# Editing a minibinder against a YkgJ family cysteine cluster protein

Target sequence: METDIDKIKKISKQKEKENWEFRSFLKTCDITDEKIDSIVHKLYRDIVSEIDCQKCANCCIEMVPNLDNEDIDKFSKGSGIPVAEFKSKYLIKNHESNDYTFDKMPCPFLKNNSCSCYAYRPKDCVAYPHLHKNDFTSRLINVIVNCSICPIVFNVFEGLKNEIPDYDQEENEDLY

Starting binder sequence: QHLLLDFLRENSKELYNRLMSLAARYNMIPAALADFMFSMRGEDVEDVMRSGMSNEEKIAISKEAIEEFEELMR

All structures and binding changes described here are computed, and none has been checked by experiment.

## Arginine 9 to lysine, asparagine 27 to tyrosine

Each variant edits the template, the best binder so far, which is initially the starting sequence. Binder Arg9, in helix 1, grazes target Asp103 and Lys104. Binder Asn27, in the loop after helix 2, hydrogen-bonds to target Asp124 and His130, and through its backbone to Asn142 and Asn146. What happens with lysine at 9 and tyrosine at 27?

Result: Predicted binding is weaker. Lys9 behaves like the arginine. Tyr27 keeps the backbone bonds but merely rests against target Asp124 and His130, so the lost side-chain bonds are a likely cost.

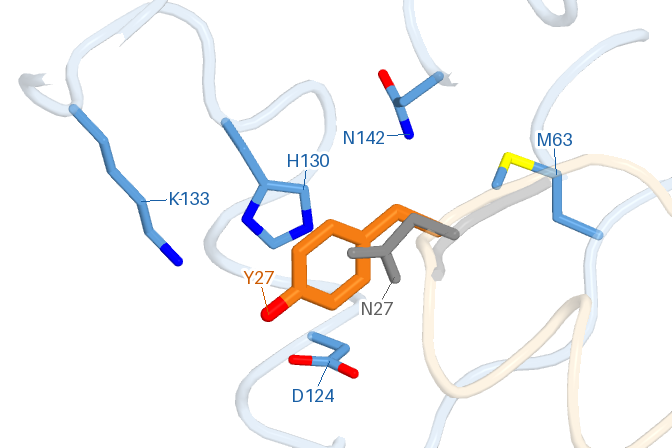
Asparagine 27 to tyrosine near target Asp124, His130 and Asn142, with the old side chain gray, the new one orange and target residues blue. Throughout, dashed lines are the polar contacts of just the one model drawn; the description keeps to bonds found in a majority of the models.

## Tyrosine 26 to leucine, alanine 32 to isoleucine

Binder Tyr26, ending helix 2, bonds to target Asn142 through its backbone. Ala32, in helix 3, just reaches target Val145. How do two branched hydrophobic replacements fare?

Result: Computed binding goes down sharply. Leu26 keeps the bond, Ile32 meets Val145, and binder Arg9 gains a salt bridge to target Asp103. However, binder Ile29 loses its packing and backbone bond with target Asn146, perhaps because added bulk at 32 displaces the loop.

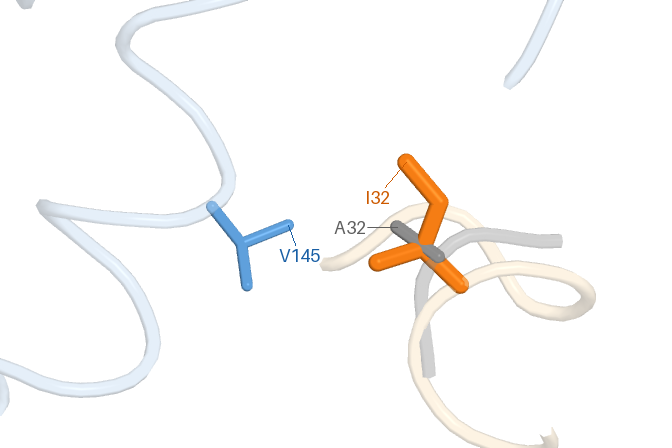
Alanine 32 to isoleucine beside target Val145.

## Leucine 5 to valine, asparagine 27 to valine

Binder Leu5, in helix 1, brushes target Met105, while Asn27 bonds to target Asp124 and His130. What does valine do at both positions?

Result: Predicted affinity is much lower. Val5 changes little. Val27 lies against target Tyr128 and His130, but cannot form side-chain hydrogen bonds and also loses the backbone bond to Asn142. This site appears to favor a small polar group.

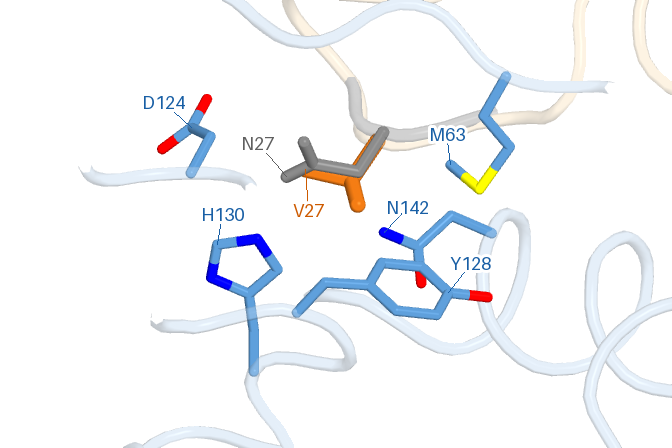
Asparagine 27 to valine among target Asp124, Tyr128, His130 and Asn142.

## Serine 21 to glutamate, proline 30 to leucine

Binder Ser21, in helix 2, touches target Asn94, and Pro30, starting helix 3, touches target Met105. What follows when both grow larger?

Result: Predicted binding is greatly reduced. Both contacts persist, and Leu30 adds a backbone bond to target Glu62. Yet binder Tyr16 loses its bond to the target's Asp103 backbone, and binder Ala24 leaves target Thr101. Either the added bulk or the loss of proline's rigidity may shift helix 2.

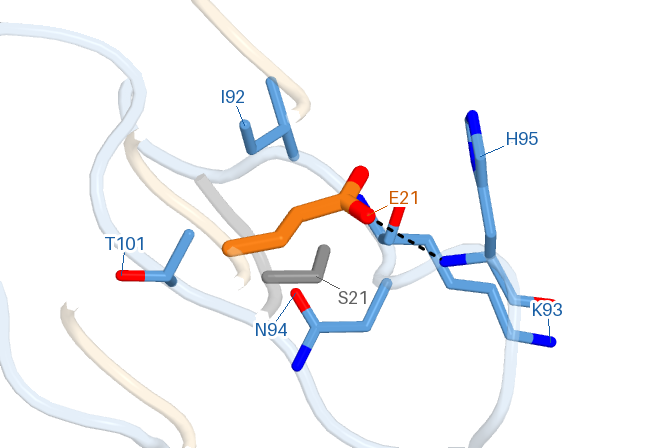
Serine 21 to glutamate near target Ile92, Asn94 and His95.

## Asparagine 27 to aspartate, isoleucine 29 to glutamate

Binder Asn27 bonds to target Asp124 and His130. In the same loop, Ile29 sits against target Glu62, Met63, Asn146 and Ile149. How does the loop respond to two negative charges?

Result: Predicted binding is far weaker, and the variant cannot be placed reliably on the target. Repulsion from target Asp124 and Glu62 is a plausible cause.

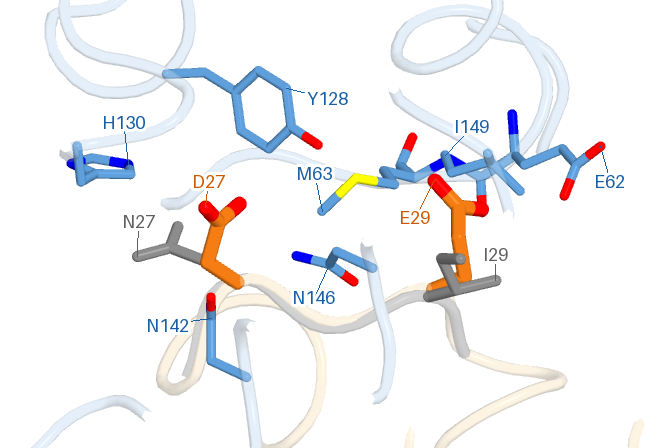
Asparagine 27 to aspartate and isoleucine 29 to glutamate, overlaid on the template's pose near target Glu62, His130 and Asn146.

## Alanine 24 to glutamine, glutamate 70 to aspartate

Binder Ala24, in helix 2, nestles against target Val64, Asn66 and Thr101. Glu70, in helix 5, lies near the similarly charged target Glu96. What comes of lengthening one and shortening the other?

Result: Computed binding goes down steeply. Asp70 is clear of the target, and Gln24 bonds to target Asn66, Asn94 and the Tyr100 backbone. But position 24 leaves Val64, and binder Ser21 leaves Asn94. The new bonds probably cannot repay a disturbed close fit.

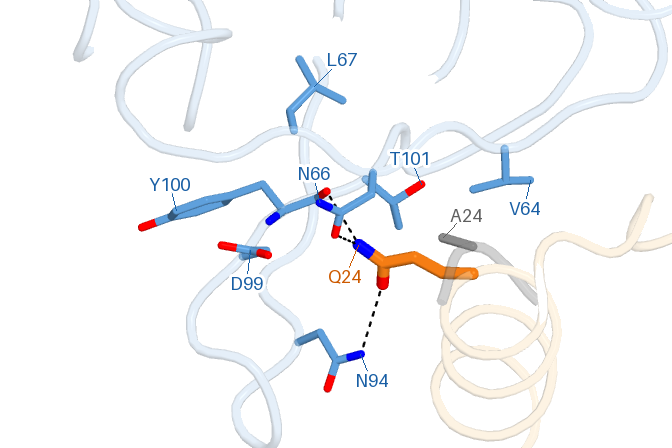
Alanine 24 to glutamine among target Val64, Asn66, Asn94 and Thr101.

## Leucine 22 to threonine, methionine 73 to arginine

Binder Leu22, in helix 2, has no lasting target contact, and Met73, in helix 5, grazes target Ile141. Do polar replacements matter here?

Result: Predicted binding is essentially unchanged, and the template stays. Thr22 remains off the target, while Arg73 only skims target Ser138, Ile141 and Asn142. Both positions seem peripheral.

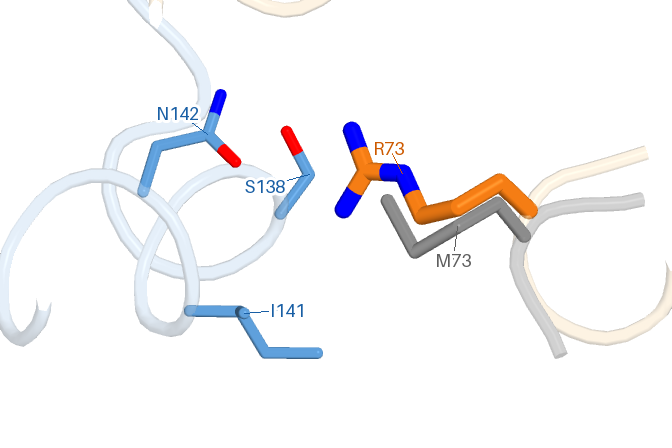
Methionine 73 to arginine near target Ser138, Ile141 and Asn142.

## Leucine 22 to glutamine, isoleucine 29 to leucine

Binder Leu22 is off the interface, whereas Ile29 touches target Glu62, Met63, Asn146 and Ile149. What is the effect of glutamine at 22 and an isomer at 29?

Result: Predicted affinity is far lower. Gln22 brushes target His95. Leu29 keeps its backbone bond to Asn146 but stops packing against it, and binder Pro30 gains target Met63 and Val64. Side-chain shape may matter at 29, though these small shifts do not explain so large a drop.

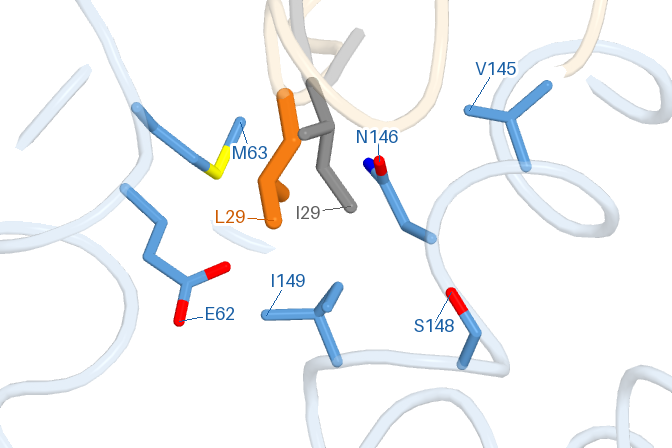
Isoleucine 29 to leucine among target Glu62, Met63, Asn146 and Ile149.

## Leucine 5 to isoleucine, arginine 25 to lysine

Binder Leu5 lightly touches target Met105, as Arg25, in helix 2, does target Glu96. How do two conservative edits compare with the template?

Result: Predicted binding is reduced. Ile5 settles against Met105 and Lys25 forms a salt bridge with Glu96, but binder Ala24 loses target Val64. That hydrophobic contact may be worth more than the gains.

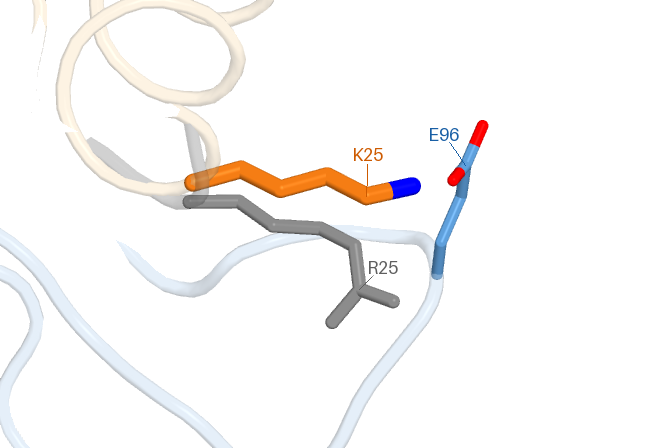
Arginine 25 to lysine beside target Glu96.

## Methionine 20 to leucine, isoleucine 29 to serine

Binder Met20, in helix 2, contacts target Val64, Ile92 and Met105. Ile29 lies against target Glu62, Met63, Asn146 and Ile149. What happens when both are shortened?

Result: Predicted binding is stronger, and this variant becomes the template. Leu20 touches target Ile92 and Asp103. Ser29 keeps the backbone bond to Asn146 and adds a hydrogen bond to the Glu62 backbone. A small hydroxyl group may suit this partly polar site, though either edit could supply the gain.

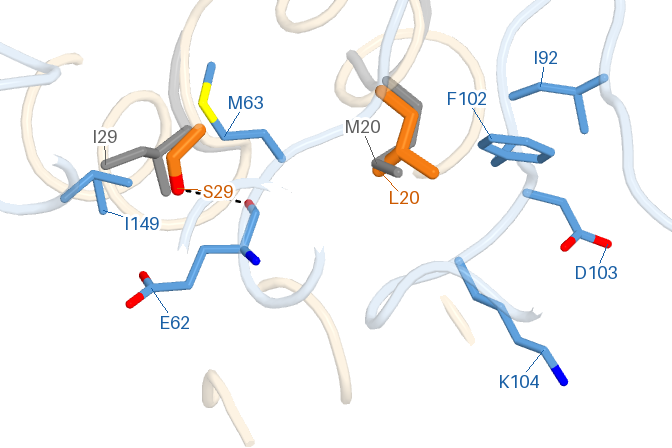
Methionine 20 to leucine and isoleucine 29 to serine, with target Glu62, Ile92, Asp103 and Ile149.

## Tyrosine 26 to histidine, alanine 31 to arginine

Binder Tyr26 makes a backbone bond to target Asn142, and Ala31, in helix 3, has no lasting target contact. What do histidine and arginine bring?

Result: Computed binding goes up, so both edits enter the template. His26 keeps the backbone bond. Arg31 forms a salt bridge with target Glu62, which also hydrogen-bonds to binder Ser29. This pairing probably outweighs Arg31's closeness to the positive target Lys9 and the loss of binder Asn27's bond to target His130.

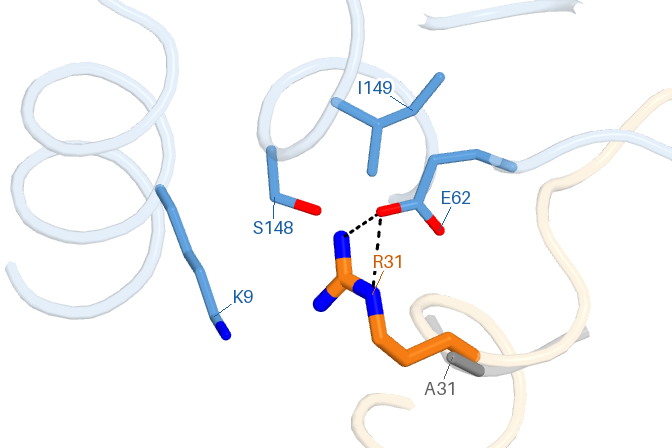
Alanine 31 to arginine near target Lys9, Glu62 and Ile149.

## Alanine 24 to threonine, methionine 28 to glutamine

Binder Ala24 fits against target Val64, Asn66 and Thr101. Met28, in the loop, covers target Ile141, Asn142 and Val145. How do hydrogen-bonding side chains fare here?

Result: Predicted binding is much weaker. Thr24 bonds to Thr101 and the Val64 backbone. Gln28 bonds to Asn142 but leaves Ile141, and binder Asn27 regains its bond to target His130 while losing its backbone bond to Asn142. Burying polar groups against partly hydrophobic surfaces may cost more than their bonds return.

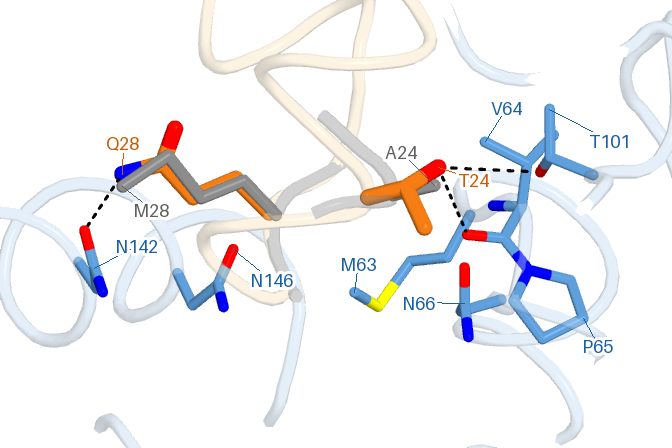
Alanine 24 to threonine and methionine 28 to glutamine, with target Val64, Thr101 and Asn142.

## Methionine 28 to leucine, phenylalanine 36 to tyrosine

Binder Met28 touches target Ile141, Asn142 and Val145. Phe36, in helix 3, touches target Trp20, Ile141 and Val145. What results from close chemical relatives at both?

Result: Predicted affinity is lower. Both new residues lose Ile141 and keep their other partners. Uncovering that hydrophobic residue from both sides, or adding a hydroxyl nearby, may be responsible.

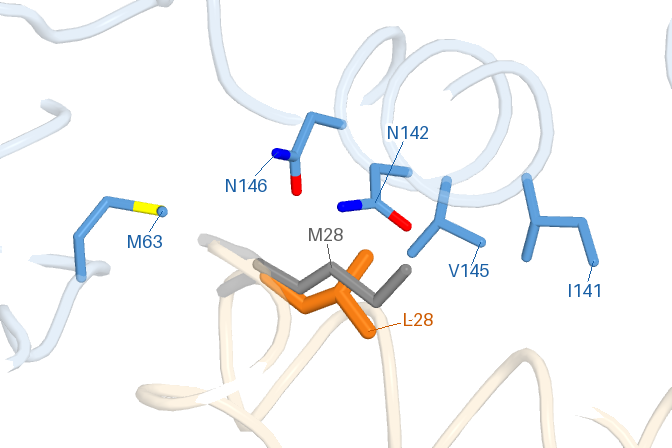
Methionine 28 to leucine near target Ile141, Asn142 and Val145.

## Alanine 24 to lysine, methionine 28 to arginine

Binder Ala24 faces target Val64, Asn66 and Thr101, and Met28 faces target Ile141, Asn142 and Val145. What do long, positive side chains do at these sites?

Result: Computed binding goes down drastically, with no dependable bound arrangement. Both patches are uncharged, so the new residues probably lack charge partners, and Lys24 may also lack room.

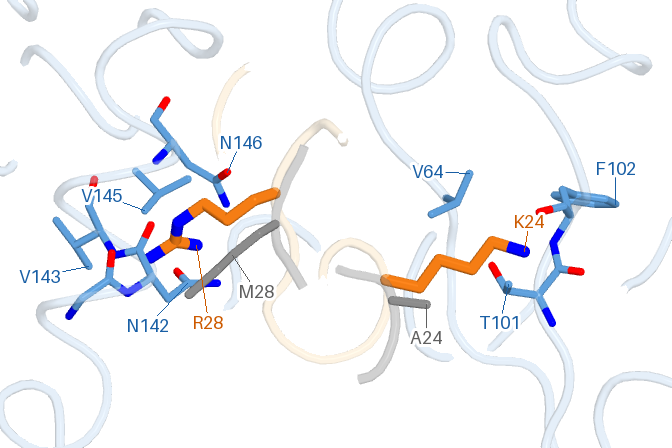
Alanine 24 to lysine and methionine 28 to arginine, overlaid on the template's pose near target Val64, Thr101, Ile141 and Val145.

## Methionine 28 to valine, phenylalanine 69 to tyrosine

Binder Met28 rests on target Ile141, Asn142 and Val145, while Phe69, in helix 5, only grazes Ile141. How does a smaller residue at 28 combine with a hydroxyl at 69?

Result: Predicted binding is about the same, and neither edit is kept. Val28 exchanges Ile141 for target Asn146. Tyr69 bonds to Asn142 and binder Asn27 regains its bond to target His130, but binder His26 and Asn27 lose their backbone bonds to Asn142. Gains and losses appear to cancel.

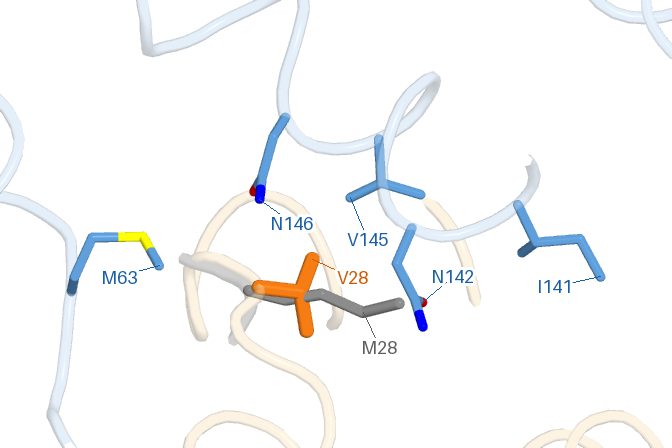
Methionine 28 to valine near target Ile141, Val145 and Asn146.

## Phenylalanine 36 to isoleucine, phenylalanine 69 to methionine

Binder Phe36 contacts target Trp20, Ile141 and Val145, and Phe69 brushes Ile141. What follows from replacing both rings?

Result: Predicted binding is improved, making this variant the template. Ile36 touches target Glu16 and Val145, and Met69 has no lasting target contact. Binder Asn17 now bonds to the target's Lys93 backbone, Ser21 reaches target His95, and Asn27 bonds to target His130 again. Less bulk may let the whole binder seat better.

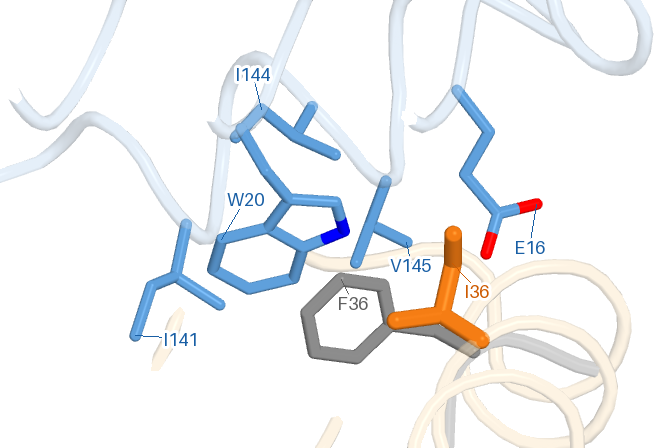
Phenylalanine 36 to isoleucine among target Glu16, Trp20, Ile141 and Val145.

## Serine 29 to phenylalanine, isoleucine 36 to phenylalanine

Binder Ser29 hydrogen-bonds to target Glu62 and touches Ile149, while Ile36 meets target Glu16 and Val145. What does a ring at each position do?

Result: Predicted binding is weaker. Phe29 spreads across a broad target patch including Met63, Tyr128 and Cys150, and Phe36 touches target Trp20, Ile144 and Val145. The hydrogen bond to Glu62 is gone, as is binder Asn17's bond to target Lys93. Extra contact apparently does not replace those bonds.

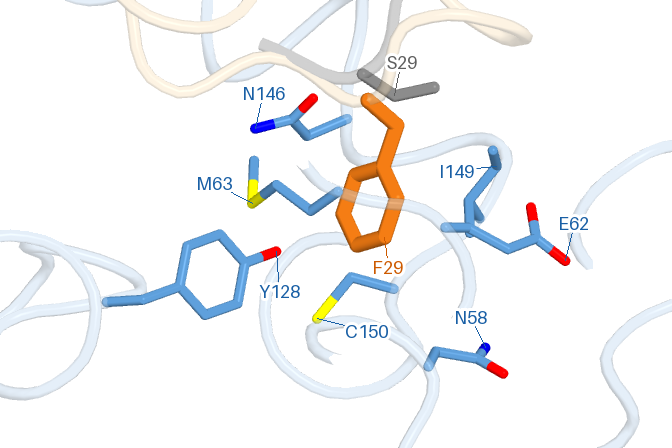
Serine 29 to phenylalanine among target Glu62, Met63, Tyr128, Ile149 and Cys150.

## Arginine 9 to tyrosine, asparagine 17 to threonine

Binder Arg9 skims target Asp103 and Lys104. Asn17, in helix 2, touches target Ile92 and bonds to the Lys93 backbone. How do tyrosine and threonine compare?

Result: Predicted binding is roughly unchanged, so the template stands. Tyr9 makes no lasting contact, and Thr17 keeps only Ile92. Binder Arg31 moves away from target Lys9 and touches target Met105, which may offset the lost bond.

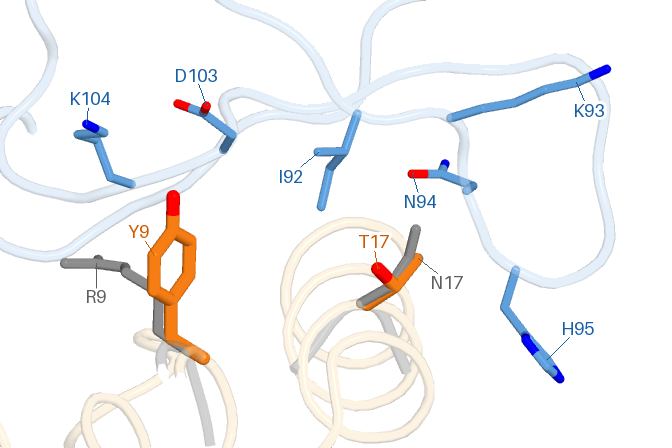
Arginine 9 to tyrosine and asparagine 17 to threonine, with target Ile92, Lys93, Asp103 and Lys104.

## The final design

The best design carries methionine 20 to leucine, tyrosine 26 to histidine, isoleucine 29 to serine, alanine 31 to arginine, phenylalanine 36 to isoleucine and phenylalanine 69 to methionine. Its predicted binding is far stronger than the starting binder's, and its interface is modelled with confidence.

Final sequence: QHLLLDFLRENSKELYNRLLSLAARHNMSPRALADIMFSMRGEDVEDVMRSGMSNEEKIAISKEAIEEMEELMR

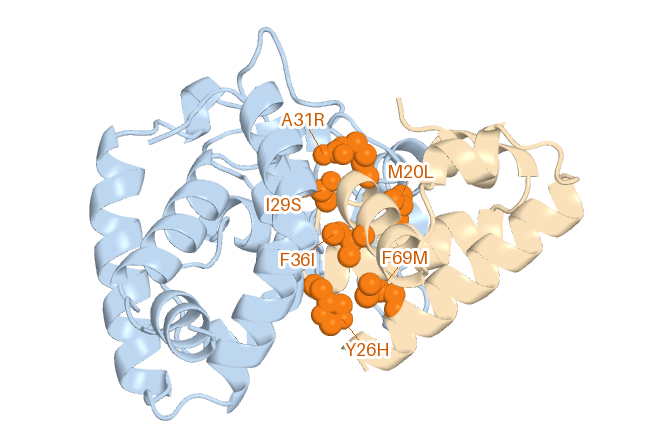
The final complex, with the target pale blue, the binder pale orange and side chains that differ from the start as orange spheres.

## What the predictions favor

Edits came in pairs, so preferences at single positions are inferences. The binder's loop and its flanking helices carry the interface. The predictions favor a loop backbone bonded to target Asn142 and Asn146, with asparagine at 27 beside target His130 and a hydrophobic residue at 28, such as methionine, over target Val145. Serine at 29 and arginine at 31 suit target Glu62.

In helix 2, they favor leucine at 20 against target Ile92, serine at 21 by target Asn94, and alanine at 24 against target Val64 and Asn66. In helix 3, they favor proline at 30 by target Met105, with alanine at 32 and isoleucine at 36 against target Val145. Binder positions 9, 17, 22 and 73 tolerate at least some change.

They disfavor anything tried that is larger than alanine at 24, acidic residues at 27 and 29, polar or charged residues at 28, and large hydrophobic groups at 27 or 29. New contacts seldom help when they disturb the fit of the loop or helix 2.